# Nanobody Recognition of an Archaeal S-Adenosylmethionine Decarboxylase

The target was the proenzyme of S-adenosylmethionine decarboxylase, an enzyme of polyamine synthesis, from an archaeon of the TACK group.

Target sequence: MGVELGRHLILEIQGCDPEKLAKAEEIERLLVEAARKSQLTIMGVKTHYFNPGATSMVIIGESHLSIHTWPEYGYAAVDIFVCRGKDPWKACKVIIEALKPEKVRALEIKRGVDTLIVEDVPSFFEKLSELERNEEVKRSIRES

Starting nanobody, numbered sequentially along the chain: EVQLVESGGGLVQAGGSLRLSCVASGIDVEKVSMAWYRQPPGNERDWVATIINDKTYYADSVKGRFTVSRDNAKNTLYLQMNSLEPEDTATYYCWDDFNGIWGQGTLVTVSS

Co-folded model of the target and the binder:
Amino acid sequence: MGVELGRHLILEIQGCDPEKLAKAEEIERLLVEAARKSQLTIMGVKTHYFNPGATSMVIIGESHLSIHTWPEYGYAAVDIFVCRGKDPWKACKVIIEALKPEKVRALEIKRGVDTLIVEDVPSFFEKLSELERNEEVKRSIRES
Amino acid sequence: EVQLVESGGGLVQAGGSLRLSCVASGIDVEKVSMAWYRQPPGNERDWVATIINDKTYYADSVKGRFTVSRDNAKNTLYLQMNSLEPEDTATYYCWDDFNGIWGQGTLVTVSS
């Protein structure tokens, strides 16, 4: 029996406003915000500007977040890899709300020793809405 | 041993200003990623502001009103809070990413 050590979302983000993808400083800010709102620690941040587009990576105590943008195609490639017990969908939600893409394709990968489970996310926006409703219910129960 | 001690909280009227301090010992504030969080009464701790390599980052709710900075000679992190609103009422915490350490917090109450 294998040991699950991490959860990895790979996102293909399409149909974004090119202006939202073009400025390296704004892309870096977005990743920092995503890490913070997911209650992740930040160990380092590195960003490189390509004109057009940027690559930004945040090294977190739990693994990493990364994004590379192609503004000319309205496209971004995103990695969200977090340790077992952390939820990569929290950072995903922050990124999607900021970039407001028309289309997202995603894979969720569970990784570890003798463990590699790849799951399609066939209805991405429906999945995201479901996760948001579940968080609202959990907060409502805790507050009552 | 690493310690973070927040101060500067208090009661202030809406529209007012306060400056919070976080005095660090056992680390150099210059060399680490640090942040301010806040916990409103009865709610979860929310991110407020971060400083990394002299770049600053803010939650949307405080952008333009709050400024994070540091004084390396005093080994102190600051949060300047302007145009305070009742919704800013919370216990404010200093956070050190490198060691995973919270301060004890300082209470800010904004009256209407």

The target site ran from a helix bearing Glu28, Arg29, Val32, Glu33, Arg36 and Lys37, through a loop spanning Gln39 to Ile42, into a strand carrying Met43 and Val45. Arg139 lay on another helix.

All structures and effects described here were computed, and none was confirmed by experiment. Each mutant was built from and compared with the baseline, the best design up to that point.

## 1. Positions 50 and 97

Serine in place of the binder's Thr50 (CDR2), with asparagine in place of Asp97 (CDR3), sent computed binding sharply down. Both original residues had engaged the target's Arg36, threonine by hydrogen bonding and packing, aspartate by a salt bridge. Asp97 had also touched the target's Ile42 and hydrogen-bonded to its backbone. The mutant had no reliable pose, perhaps for want of a methyl group, a negative charge or both.

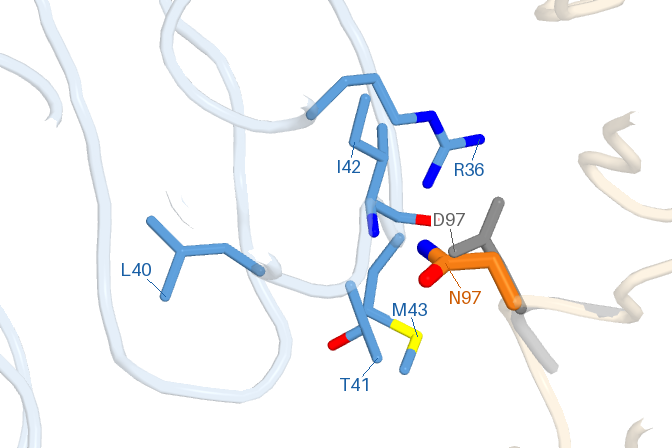
Asparagine (orange) in place of Asp97 (gray), overlaid on the baseline pose with target residues in blue, including Arg36 and Ile42. The close-ups each come from a single predicted structure, whose polar contacts are dashed; the text counts only contacts that most of the models share.

## 2. Position 100

With lysine in place of Gly100 in CDR3, predicted affinity was far lower. The glycine had made no steady target contact, yet the mutant could not be placed with confidence. The loop may need glycine's flexibility or small size.

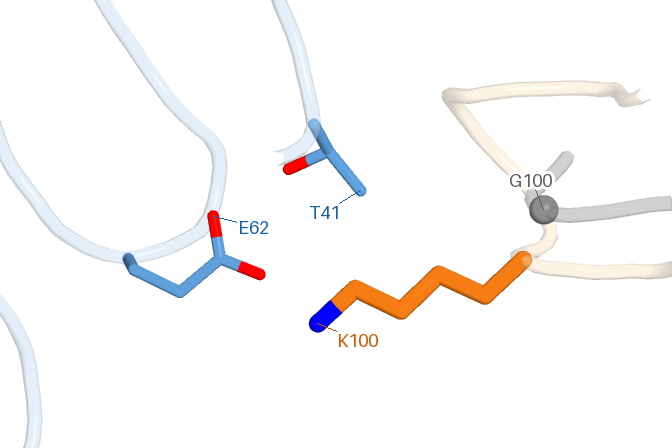
Lysine in place of Gly100, with the target's Thr41 and Glu62.

## 3. Position 59

Leucine in place of Ala59 in CDR2 was predicted to improve binding. Alanine had formed no lasting contact, whereas leucine just reached the target's Lys37. A longer nonpolar side chain could lie against lysine's hydrocarbon stem, though so light a touch is an uncertain explanation. Leu59 entered the baseline.

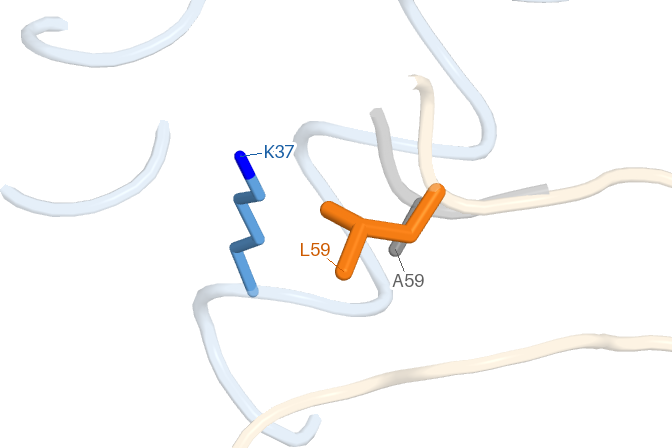
Leucine in place of Ala59, with the target's Lys37.

## 4. Position 35

Predicted affinity fell steeply with tyrosine in place of Ala35 in CDR1. The alanine had grazed the target's Arg36, and the mutant yielded no dependable complex. An aromatic ring probably needed more room than this spot offered.

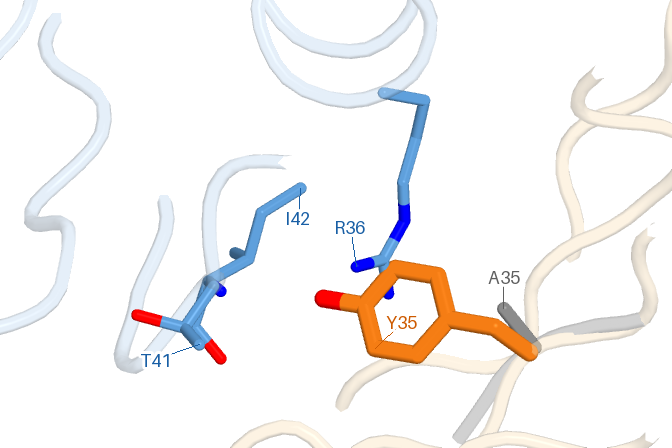
Tyrosine in place of Ala35, overlaid on the baseline pose with the target's Arg36, Thr41 and Ile42.

## 5. Position 54

Glycine in place of Asp54 in CDR2 left computed binding essentially unchanged. Neither residue made steady contact with the target, suggesting that this carboxylate contributed little. The baseline kept Asp54.

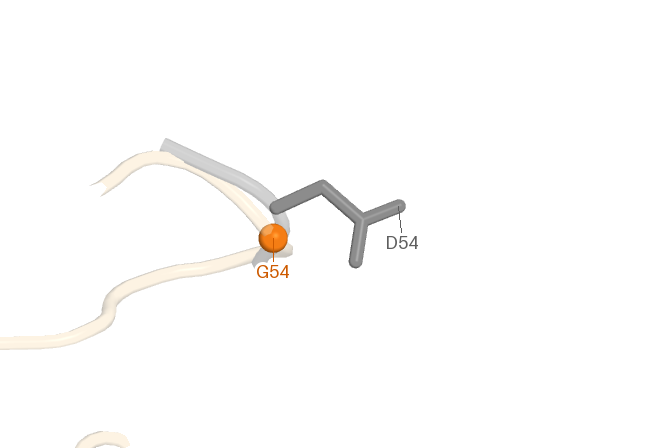
Glycine in place of Asp54, with the baseline binder overlaid on the mutant's pose.

## 6. Positions 33 and 55

A mutant with aspartate in place of Ser33 (CDR1) and tyrosine in place of Lys55 (CDR2) was much less likely to bind, by the model. Serine had hydrogen-bonded to the target's Arg36, and lysine had formed a salt bridge with its Glu28. Although aspartate can pair with arginine, no convincing pose emerged. Crowding near Arg36 or loss of the lysine's charge could have been responsible.

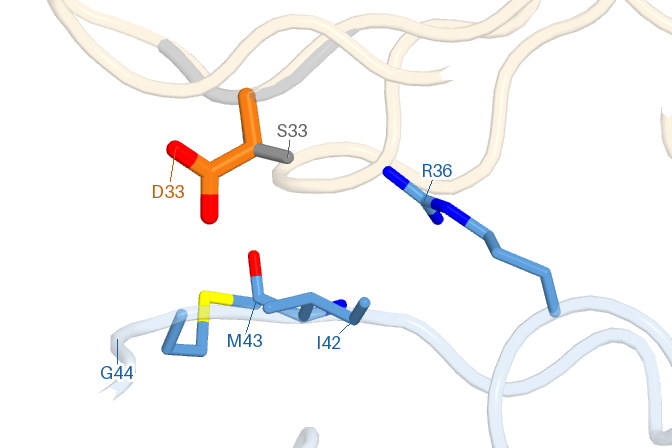
Aspartate in place of Ser33, overlaid on the baseline pose with the target's Arg36, Ile42 and Met43.

## 7. Positions 57 and 97

Arginine in place of Tyr57 (CDR2), together with tyrosine in place of Asp97, was predicted to impair binding severely. Tyr57 had hydrogen-bonded to the target's Glu28 while lying against Glu28, Arg29 and Val32. Asp97 had paired with the target's Arg36 and rested on Thr41 and Ile42. The mutant, whose pose was uncertain, gave up both a flat packing surface and a complementary charge, and either loss might have sufficed.

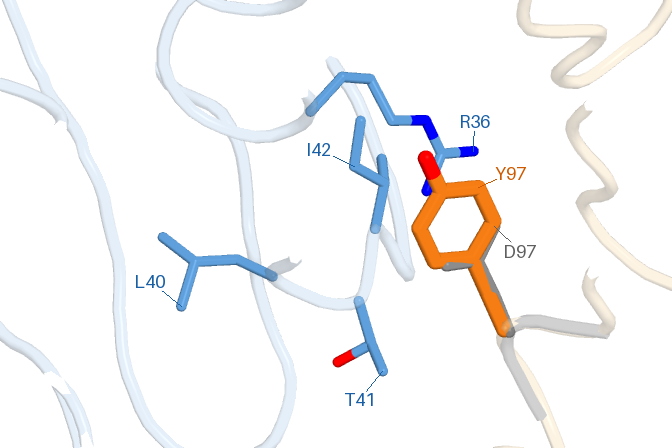
Tyrosine in place of Asp97, overlaid on the baseline pose with the target's Arg36, Thr41 and Ile42.

## 8. Positions 28 and 33

Computed binding went up with isoleucine in place of Asp28 and glycine in place of Ser33, both in CDR1. Binder position 28 had no steady target contact before or after. Glycine only brushed the target's Arg36, giving up serine's hydrogen bond, but the framework residue Tyr37 now packed against that arginine. Removing the side chain may have let Arg36 settle differently, although neither replacement was tested alone. Both were carried forward.

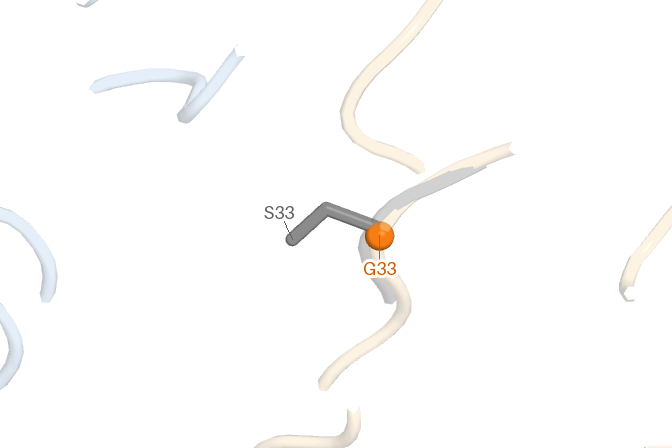
Glycine in place of Ser33, with the previous baseline overlaid on the mutant's pose.

## 9. Positions 57 and 100

Lysine in place of Tyr57 and asparagine in place of Gly100 gave a much lower predicted affinity. Tyrosine had covered the target's Glu28, Arg29 and Val32, and glycine now lay lightly against its Thr41. No trustworthy pose remained. Lysine may have been a poor substitute for the ring, or CDR3 may again have resisted a side chain at position 100.

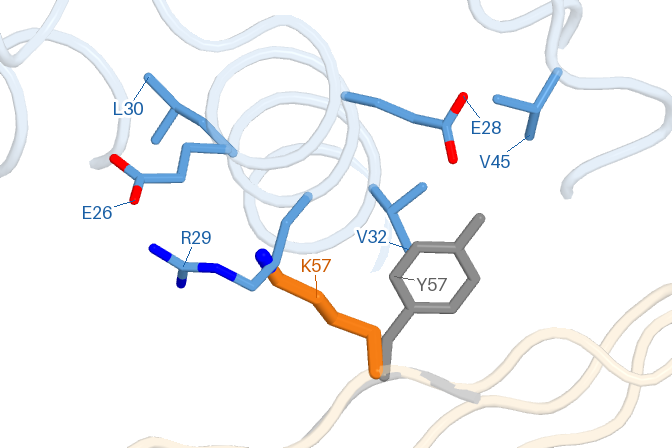
Lysine in place of Tyr57, overlaid on the baseline pose with the target's Glu28, Arg29 and Val32.

## 10. Position 52

Aspartate in place of Ile52 in CDR2 made the nanobody far less likely to bind, by the model. Isoleucine had nestled against the target's Ile42, and the mutant found no clear docking position. A carboxylate is costly to strip of water and was presumably ill suited to this hydrophobic partner.

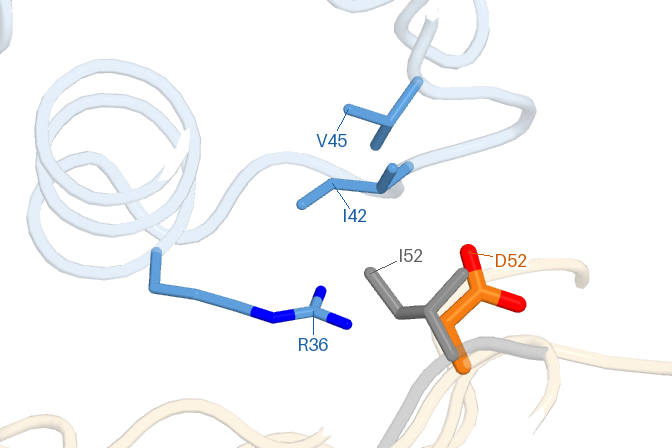
Aspartate in place of Ile52, overlaid on the baseline pose with the target's Arg36, Ile42 and Val45.

## 11. Positions 97 and 100

With methionine in place of Asp97 and histidine in place of Gly100, computed binding went far down. The complex could no longer be modelled reliably. Methionine could not reproduce aspartate's salt bridge to the target's Arg36, and histidine added bulk where glycine had skimmed its Thr41. The two effects could not be separated.

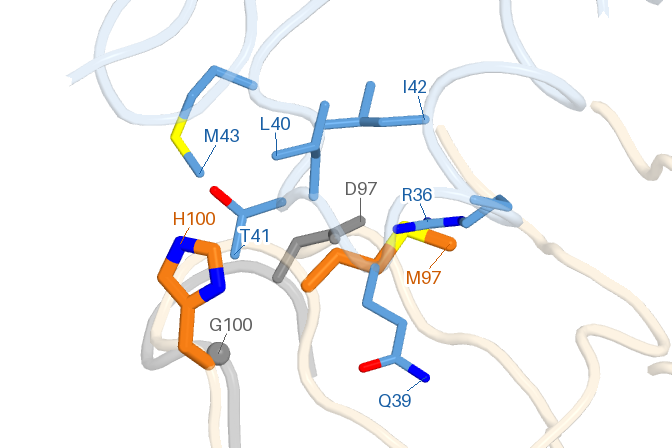
Methionine in place of Asp97 and histidine in place of Gly100, overlaid on the baseline pose with the target's Arg36, Thr41 and Ile42.

## 12. Positions 50 and 57

Predicted affinity fell heavily with arginine in place of Thr50 and glutamine in place of Tyr57. Threonine had hydrogen-bonded to the target's Arg36, so its replacement probably brought two positive charges together. Glutamine could still donate a hydrogen bond to the target's Glu28 but lacked a ring to cover Arg29 and Val32. Without a confident pose, both explanations remained conjecture.

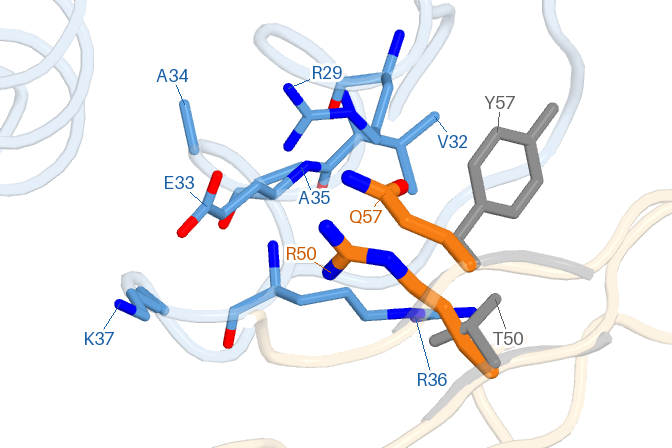
Arginine in place of Thr50 and glutamine in place of Tyr57, overlaid on the baseline pose with the target's Arg29, Val32, Glu33 and Arg36.

## 13. Positions 34 and 57

Glutamate in place of Met34 (CDR1), combined with valine in place of Tyr57, was predicted to impair binding greatly. Met34 had made only marginal contact with the target's Arg36, but this position usually points into a nanobody's core, where a charge is unfavorable. Valine lacked tyrosine's reach and its hydroxyl for the target's Glu28. Either change might explain why the mutant had no well-defined pose.

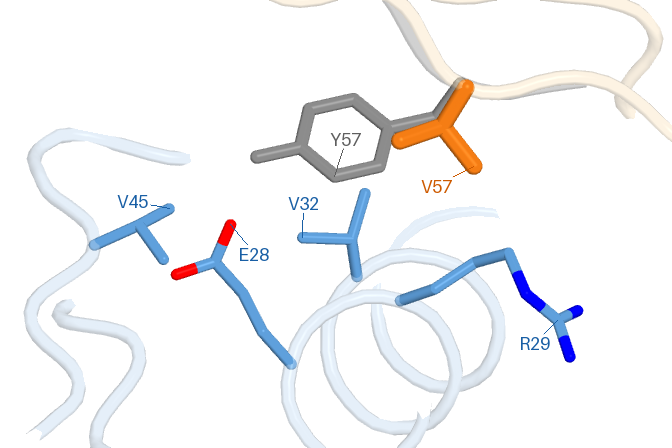
Valine in place of Tyr57, overlaid on the baseline pose with the target's Glu28, Arg29 and Val32.

## 14. Position 99

Predicted affinity rose with serine in place of Asn99 in CDR3. Neither side chain touched the target consistently, so the contacts did not explain the gain. Ser99 joined the baseline.

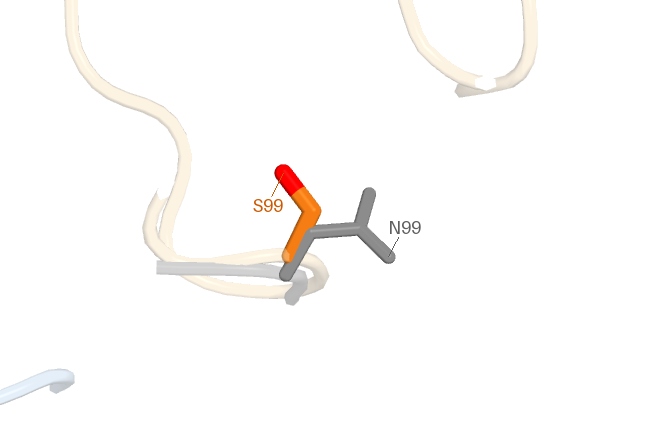
Serine in place of Asn99.

## 15. Position 52

Methionine in place of Ile52 drove computed binding a long way down. The new side chain lay against the target's Met43 instead of Ile42, the pose shifted, and the binder's Ala35 lost its packing against the target's Arg36. Hydrophobicity alone was apparently insufficient, and isoleucine's compact, branched shape may have held the binder in register.

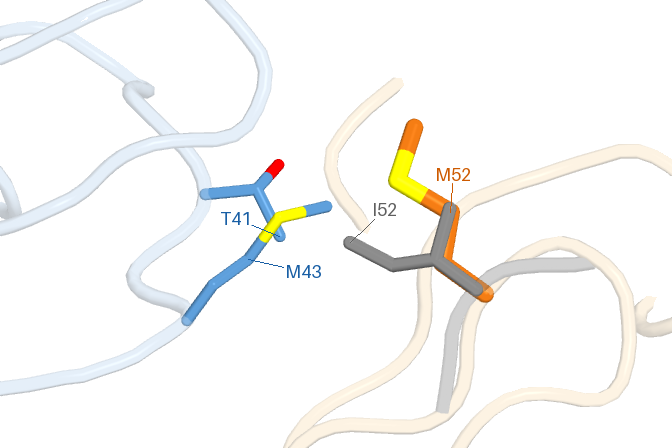
Methionine in place of Ile52, with the baseline overlaid on the mutant's pose beside the target's Thr41 and Met43.

## 16. Position 55

Predicted affinity was far lower with proline in place of Lys55. The replacement removed the charge that had paired with the target's Glu28, and no credible pose was found. Both mutants at this position lacked that charge, suggesting that it mattered, although proline could also have distorted CDR2.

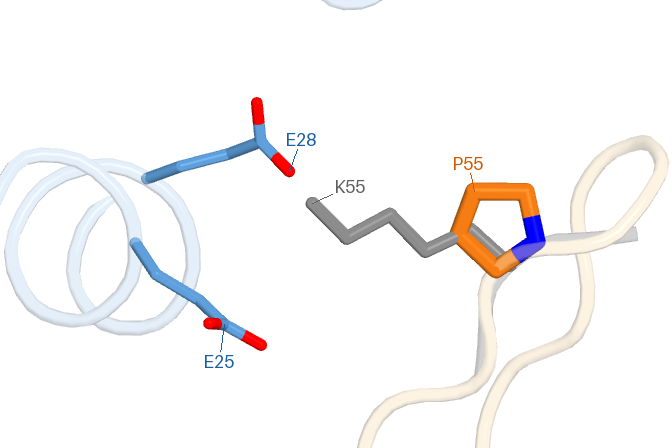
Proline in place of Lys55, overlaid on the baseline pose with the target's Glu25 and Glu28.

## 17. Positions 52 and 95

Phenylalanine in place of Ile52 and tyrosine in place of Trp95 (CDR3) left the mutant much less likely to bind, by the model. Isoleucine had met the target's Ile42, while tryptophan had spread over its Gln39 and Thr41. The mutant's placement was unresolved, perhaps because the first ring was too bulky or the second too small.

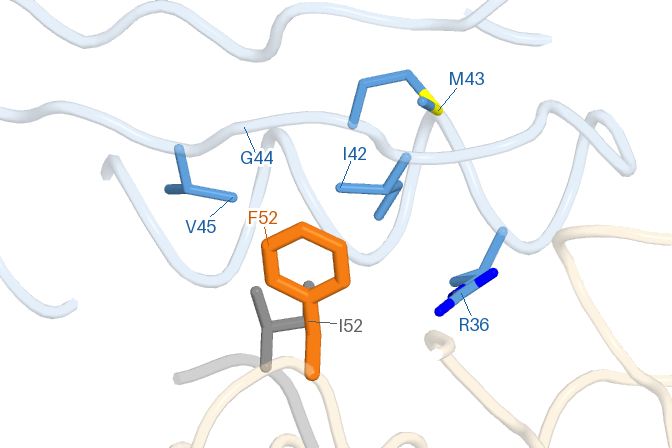
Phenylalanine in place of Ile52, with the target's Arg36, Ile42, Met43 and Val45.

## What the target favored

The best design carried Ile28, Gly33, Leu59 and Ser99. Its interface was modelled with confidence, and its predicted affinity was far higher than that of the starting nanobody.

Final sequence: EVQLVESGGGLVQAGGSLRLSCVASGIIVEKVGMAWYRQPPGNERDWVATIINDKTYYLDSVKGRFTVSRDNAKNTLYLQMNSLEPEDTATYYCWDDFSGIWGQGTLVTVSS

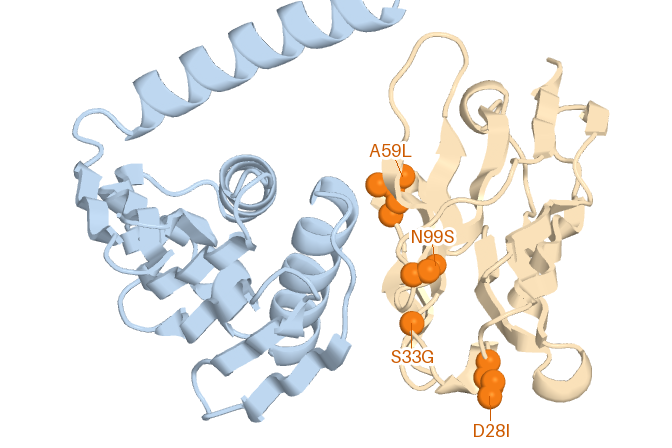
The final complex, with the target pale blue, the binder pale orange and side chains that differ from the start as orange spheres.

The predictions favored a close-fitting pocket around the target's Arg36. The binder supplied a negative charge at Asp97, a hydroxyl at Thr50, a small side chain at Ala35 and aromatic walls at Tyr37 and Trp47. Along the target helix, the preferred arrangement set a positive Lys55 against Glu28, the ring and hydroxyl of Tyr57 over Glu28, Arg29 and Val32, and a negative Asp60 against Arg29. At the target loop, branched Ile52 met Ile42, while the broad rings of Trp95 and Trp102 covered Gln39. Thr50, Tyr57, Trp95 and Asp97 were replaced only in double mutants, so their individual importance remained inferred.

The predictions weighed against bulk at binder positions 35 and 100, against a charged or reshaped side chain at 52, and against losing Lys55, Tyr57 or Asp97. The computed gains all came from positions with little or no target contact in the resulting designs, and left the main polar and hydrophobic anchors in place.